The target is a winged helix-turn-helix transcriptional regulator from an Ignavibacteria bacterium. Its site is a largely helical surface, with nonpolar and aromatic side chains bordered by charged ones.

Target sequence: MLKKQADIFKSLSDPNRIRILKMLQMKSMCVCEITEILGLAASTVSQHLTVLKKAGFIVDSKNGKWIDYSLNMNSGVPEIASLMTALHYMLEGDAQIKKDKLKLAKVNRLEIVKKSDR

The starting design was a 69-residue minibinder with two helices joined by a loop: MSRRERRRLRRIARRQARAAEYFRRAAEEVAEGDDEDFDDEELEEIYRGALIFARLSRDAARSIRRRLQ

The predicted pose of the binder on its target:
């Protein structure tokens, strides 16, 4: 098995990474927004994003002082393209995904930074 | 729903069902334990991941088929 294929399969062995991909279907997000919704340590969320980026599921871009993450919609890798299609039709009605989406509608990176400043 | 959209959804459902079988076979190959490039912990993670891909693809195909009924 090629190293790249192994990285792809390992990428979704943690359900929090599936939650991240479902959120990024809605909009691009920075680490702080993803962390707010997941309720995990920021370092853990950063590790998840590194795994997903290395596998080819997400890309990052600079937006002012922020790093924004988004789905890699231009992947030429068959396993990734297939999963992106599957995720569009999957987890409708899943309770955790519904909760994540409700939080996503309210998340604001500027308000998160204000709270962390004290 | 239009006839063209129905044909498109049927095509997607068939591709997802084939992808599910592909990922299931990949998981079976990992489980046969004939890979010298990975330790046991990595093999378990790859195996679980392939099964998750298979399940997501199969469930997507089922979800699409329900829309077509």

All structures and binding outcomes here were predicted by computation, and none was measured in an assay. Each mutant was made from the current lead, initially the starting design, and compared with it. Changes always refer to binder residues.

The first mutant was E45S+F53W, both in the second helix. E45 had touched target K10 and hydrogen-bonded to S13, while F53 lay among target I8, F9, L12, F57 and L83. The pair was predicted to bind far more weakly. Serine preserved the glutamate's contacts, but tryptophan lost target I8 and F9. The larger ring may have fitted poorly, although neither change was tested alone.

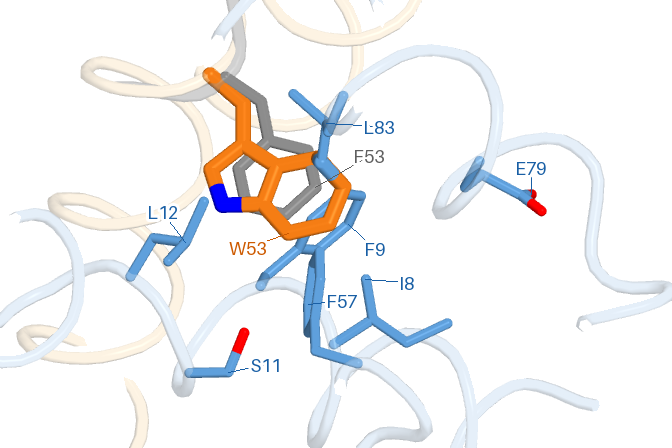
F53W amid target I8, F9, L12, F57 and L83, with the old side chain gray, the new one orange and target residues blue. Here and below, any dashes link polar atoms that lie close in one sampled model; the text counts only contacts that most of the models share.

In L9I+F38L, the original first-helix leucine had rested against target Y89, and the loop phenylalanine against target A6. This mutant underperformed in silico. Neither replacement held a steady contact, suggesting that one or both lacked the shape to reach its partner.

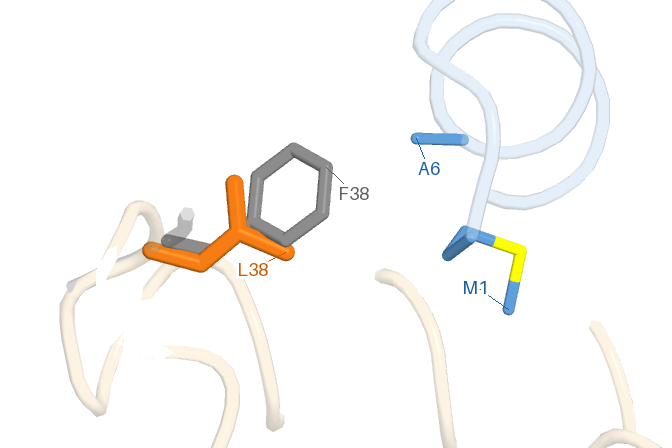
F38L beside target M1 and A6.

Q16E+I64K altered both helices. Q16 had hydrogen-bonded to the backbone of target S82 and touched A86, and I64 had leaned on target Y89. The changes were expected to reduce affinity severely, and the binder could not be placed reliably. Glutamate lacks glutamine's hydrogen-bond donor, and lysine puts a charge in place of a hydrocarbon; either could have been responsible.

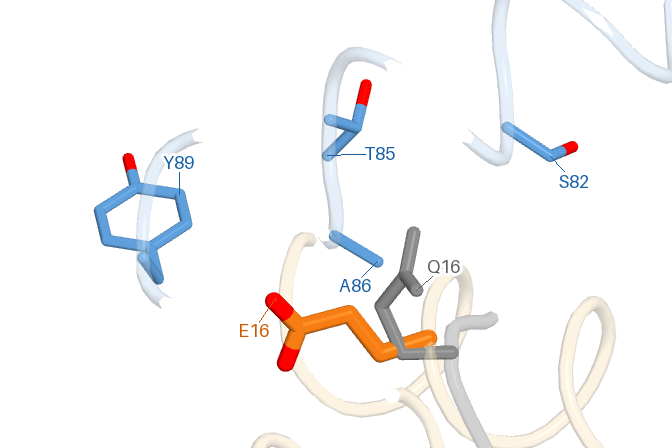
Q16E with target S82, T85, A86 and Y89.

L9F+R48H replaced the leucine against target Y89 and a second-helix arginine that grazed target S13. It was expected to be a weaker binder. Phenylalanine still met target Y89, while histidine found no lasting partner. These modest differences did not explain the decline.

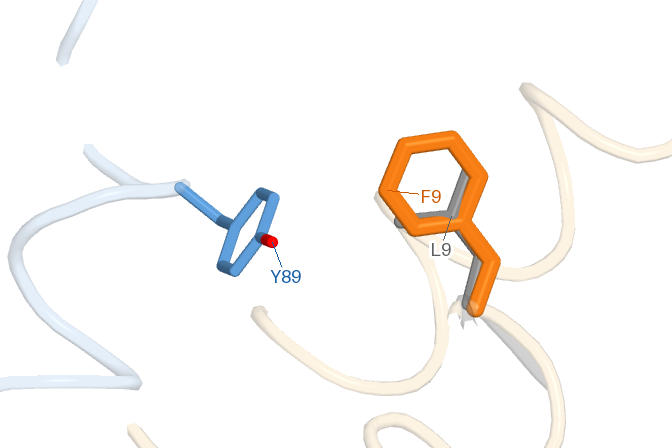
L9F next to target Y89.

Y22F+R48F changed the same arginine and a first-helix tyrosine that hydrogen-bonded to target Q5 and E79. The mutant underperformed badly in silico. Without its hydroxyl, residue 22 only brushed those partners, and residue 48 made no steady contact. Binder E45 also lost its bond to target S13, so the damage could not be assigned to one position.

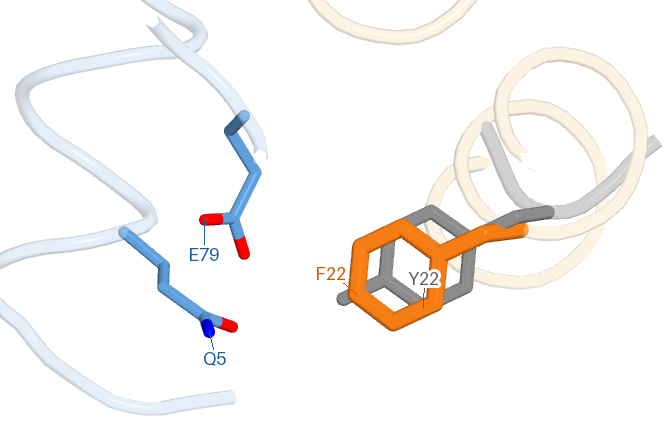
Y22F with target Q5 and E79.

D59E lengthened a second-helix acid that lay against target M90. Predicted affinity was essentially unchanged. The glutamate skimmed target L91 instead, and binder A60 lost contact with M90, suggesting some latitude at this edge.

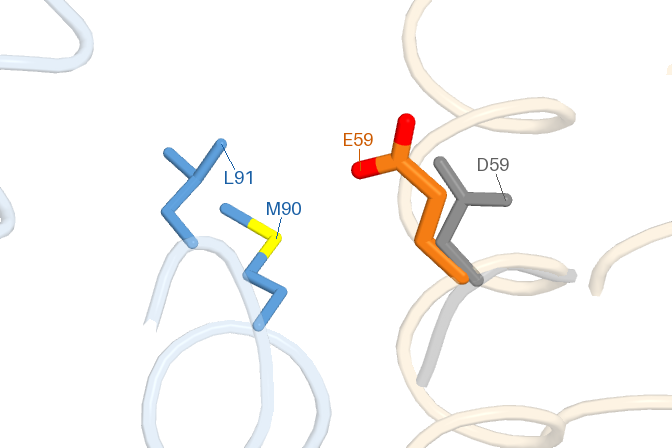
D59E near target M90 and L91.

S57T added a methyl group to a second-helix serine in light contact with target S82 and A86. It was expected to enhance affinity and became the current lead. Threonine also grazed target L83, while binder F23 gained contact with target S82, E42 with K10, and F53 with E79. The methyl may have filled a little space and settled the helices, though its own contacts remained light.

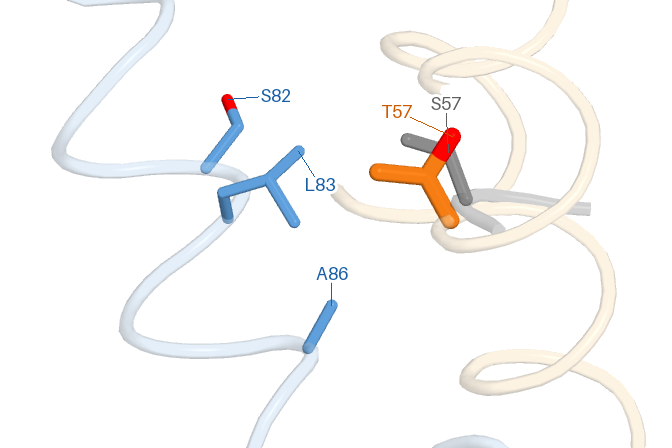
S57T facing target S82, L83 and A86.

S63T made the same substitution farther along the helix, where serine hydrogen-bonded to target E92 and the backbone of Y89. The mutant was predicted to bind about as tightly as the current lead, which was retained. Threonine kept the backbone bond and still touched both residues, probably making it an adequate substitute.

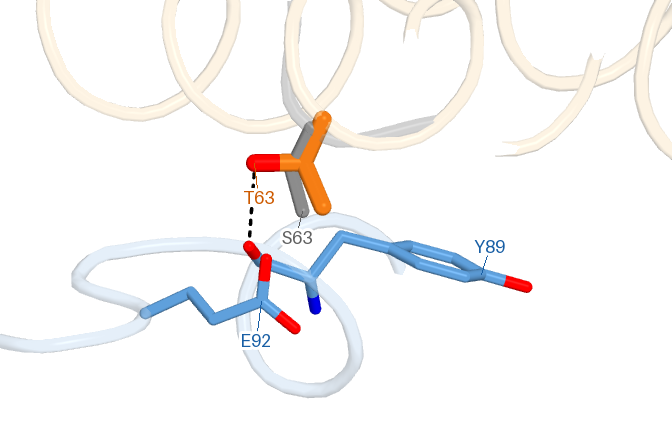
S63T alongside target Y89 and E92.

Y22M removed the tyrosine that hydrogen-bonded to target Q5 and E79. Performance in silico hardly moved, and the change was not kept. Methionine made no steady target contact, so those bonds appeared dispensable in this lead. The earlier failure of Y22F+R48F may therefore have had another cause.

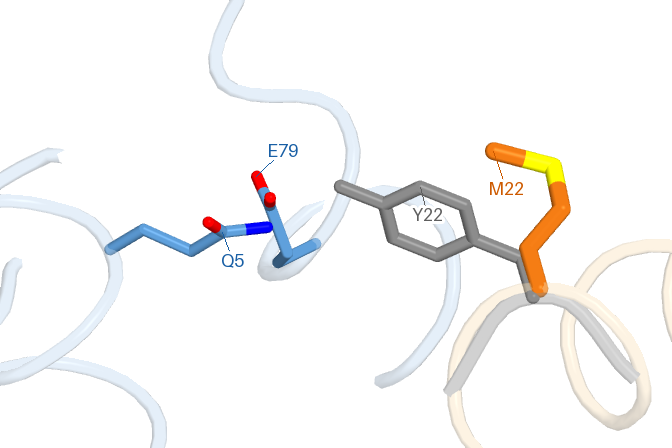
Y22M with target Q5 and E79.

E42L replaced a second-helix glutamate that formed salt bridges with target K3 and K10. This was expected to be a much weaker binder. Leucine only brushed K10, and binder I46 lost its contact with that lysine. The likely cost was the missing negative charge, since a hydrocarbon cannot pair with the lysines' ammonium groups.

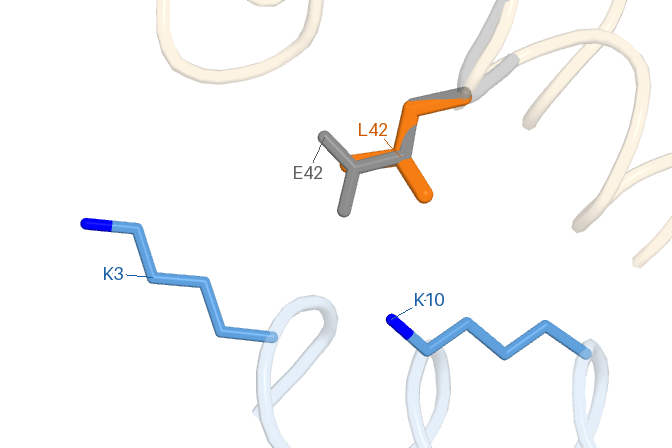
E42L beside target K3 and K10.

A26V enlarged a first-helix alanine resting on target F9. It left predicted affinity about the same and was set aside. Valine met the same ring, while other contacts came and went. There appeared to be room for the branched side chain, but no clear reward in this setting.

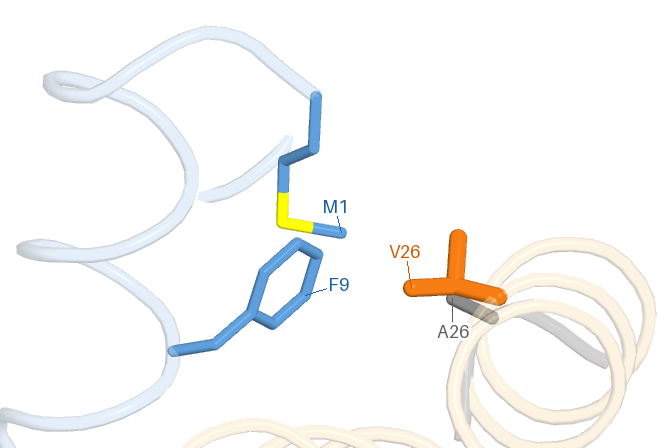
A26V with target M1 and F9.

I52T put a smaller, polar residue where the second helix touched target L12 and S13. The mutant performed on a par with the current lead in silico, without replacing it. Threonine only skimmed target L12 and I18, implying that the isoleucine's packing contributed little.

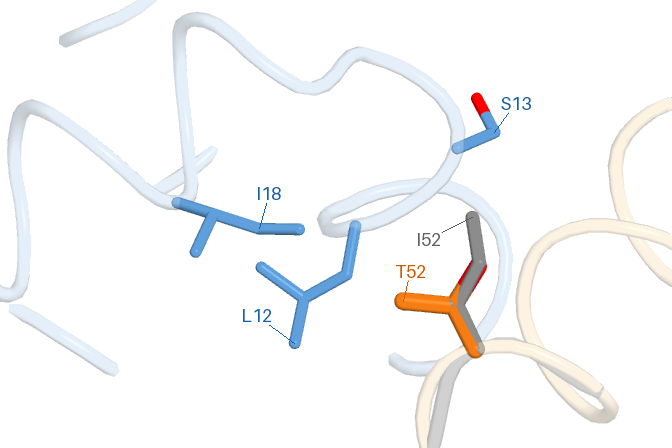
I52T near target L12, S13 and I18.

E42L+I52F changed the glutamate paired with target K3 and K10 and the isoleucine against L12 and S13. It was predicted to bind more weakly. Leucine touched target K10 without a salt bridge, and phenylalanine reached target I18. The decline was milder than with E42L alone, so the ring may have partly compensated for the missing charge.

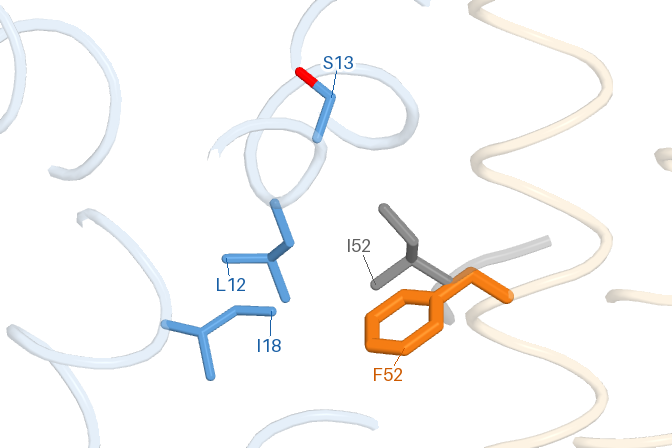
I52F with target L12, S13 and I18.

F38L+I52V shortened that isoleucine and the loop residue, which in this lead touched target M1, K3 and A6. No appreciable change in affinity was expected, and the lead stood. Leucine had no steady partner, and valine grazed target L12 and I18. Both original contacts seemed expendable. This cast suspicion on L9I in the earlier L9I+F38L mutant, although that was built on a different lead.

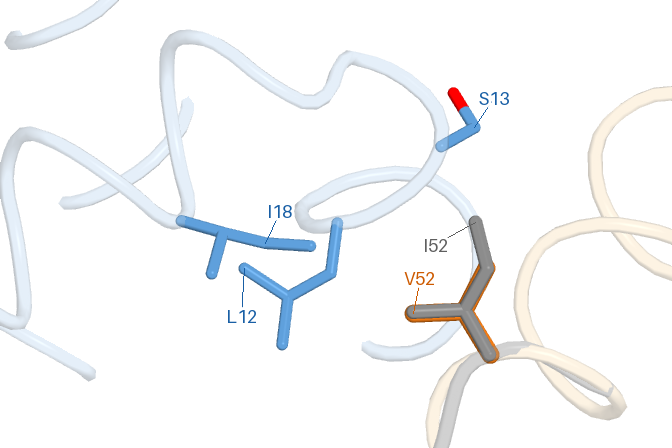
I52V beside target L12, S13 and I18.

Q16S+Y22S trimmed the first helix. Q16 had bonded to the backbone of target S82 and lain against T85 and A86, while Y22 bonded to target Q5 and E79. The pair was expected to reduce affinity. S16 only brushed target A86, and S22 made no steady contact. Since Y22M was tolerated, the loss of glutamine's reach was a plausible cause, but serines could also have weakened the helix.

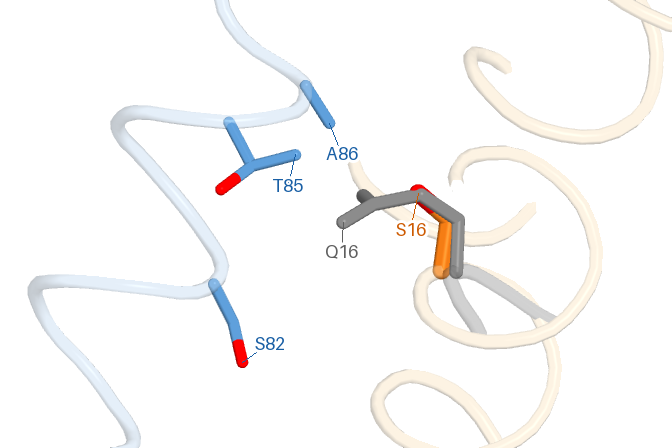
Q16S facing target S82, T85 and A86.

L9E+F23P replaced the leucine on target Y89 and a first-helix phenylalanine spanning target F9, E79 and S82. The mutant was predicted to bind far more weakly. Glutamate kept contact with Y89 and added a hydrogen bond, whereas proline retained only target F9. Proline lacks the backbone NH that a helix needs, making it the likelier culprit, though it was not tested alone.

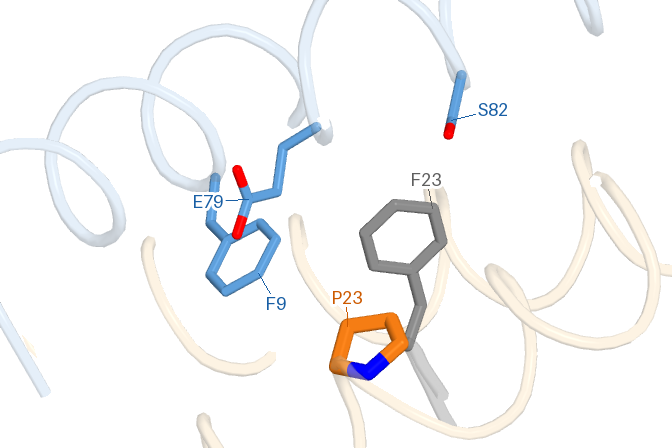
F23P with target F9, E79 and S82.

V30G+S63R altered a first-helix valine grazing target M1 and the serine bonded to target Y89 and E92. It underperformed in silico. Glycine remained near M1, and arginine kept the backbone bond to Y89 but lost E92. S63T had lost the hydrogen bond to E92 without penalty, so glycine's flexibility or arginine's bulk may have mattered more.

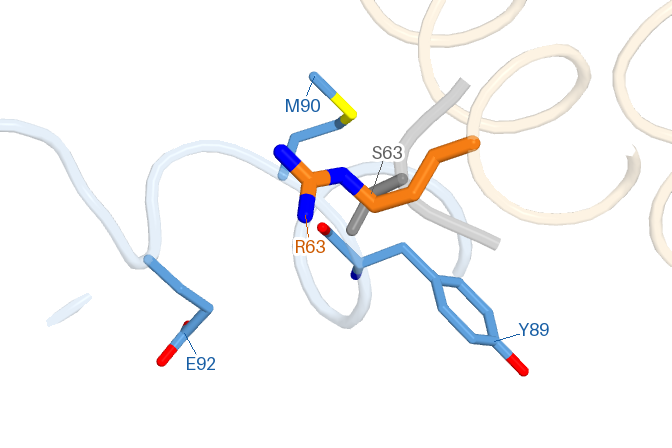
S63R near target Y89, M90 and E92.

I64F introduced a ring where isoleucine leaned on target Y89. It was expected to reduce affinity sharply. Phenylalanine still touched Y89, but binder L9 no longer did, and contacts with target K10 and S13 thinned at the far end of the site. The ring may have been too bulky, shifting the whole binder.

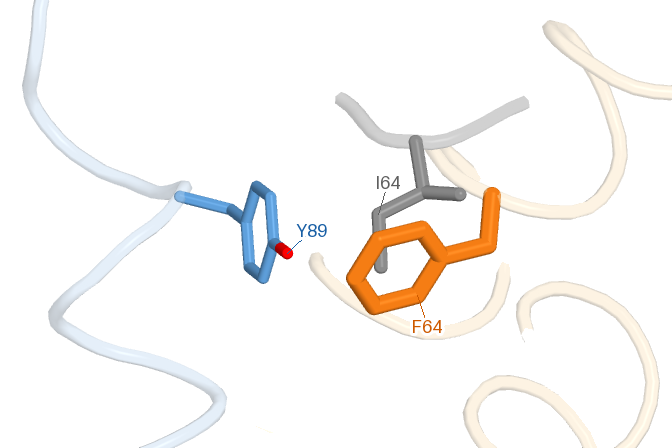
I64F against target Y89.

A26V+F53A enlarged the alanine on target F9 and cut back the phenylalanine lying among target I8, F9, L12, F57, E79 and L83. This mutant outperformed the current lead in silico and replaced it. V26 stayed on F9, and A53 touched only F9 and L83, while binder F23 gained target L83 and binder L56 gained target L87. Because A26V alone had been neutral, the gain probably came from F53A, perhaps with help from the valine. Removing the ring may have let the helices sit closer, consistent with the poor showing of the mutant carrying F53W.

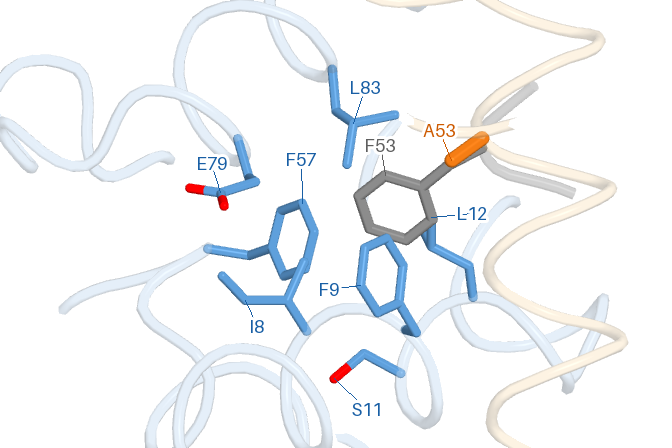
F53A amid target I8, F9, L12, F57 and L83.

The best design overall carried A26V+F53A+S57T. It was predicted to bind far more tightly than the starting design, and its interface was modelled with confidence.

Final sequence: MSRRERRRLRRIARRQARAAEYFRRVAEEVAEGDDEDFDDEELEEIYRGALIAARLTRDAARSIRRRLQ

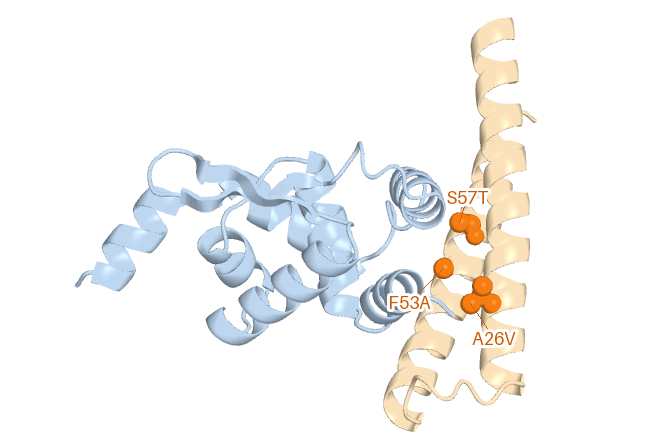
The final complex, with the target pale blue, the binder pale orange and side chains that differ from the start shown as orange spheres.

For this target, the predictions favored a close-fitting nonpolar face with selected polar contacts at its margins. Binder F23, V26, I46, A50 and A53 surrounded target F9, while L56 and A60 covered the patch formed by target A86, L87 and M90. Alanine was favored at binder position 53, at least alongside valine at 26, and threonine was preferred to serine at 57. At the margins, the predictions favored an acid at binder position 42 to pair with target K10, and isoleucine at 64 against target Y89. Glutamine at 16, reaching the backbone of target S82, also appeared worth keeping, though the evidence came only from paired changes.

Binder positions 22, 38, 52, 59 and 63 tolerated at least some substitutions. The predictions argued most directly against leucine at 42 and phenylalanine at 64, and less directly against tryptophan at 53, new charges at 16 or 64, and proline or glycine in the first helix. At the center of this site, fit appeared to matter more than side-chain size.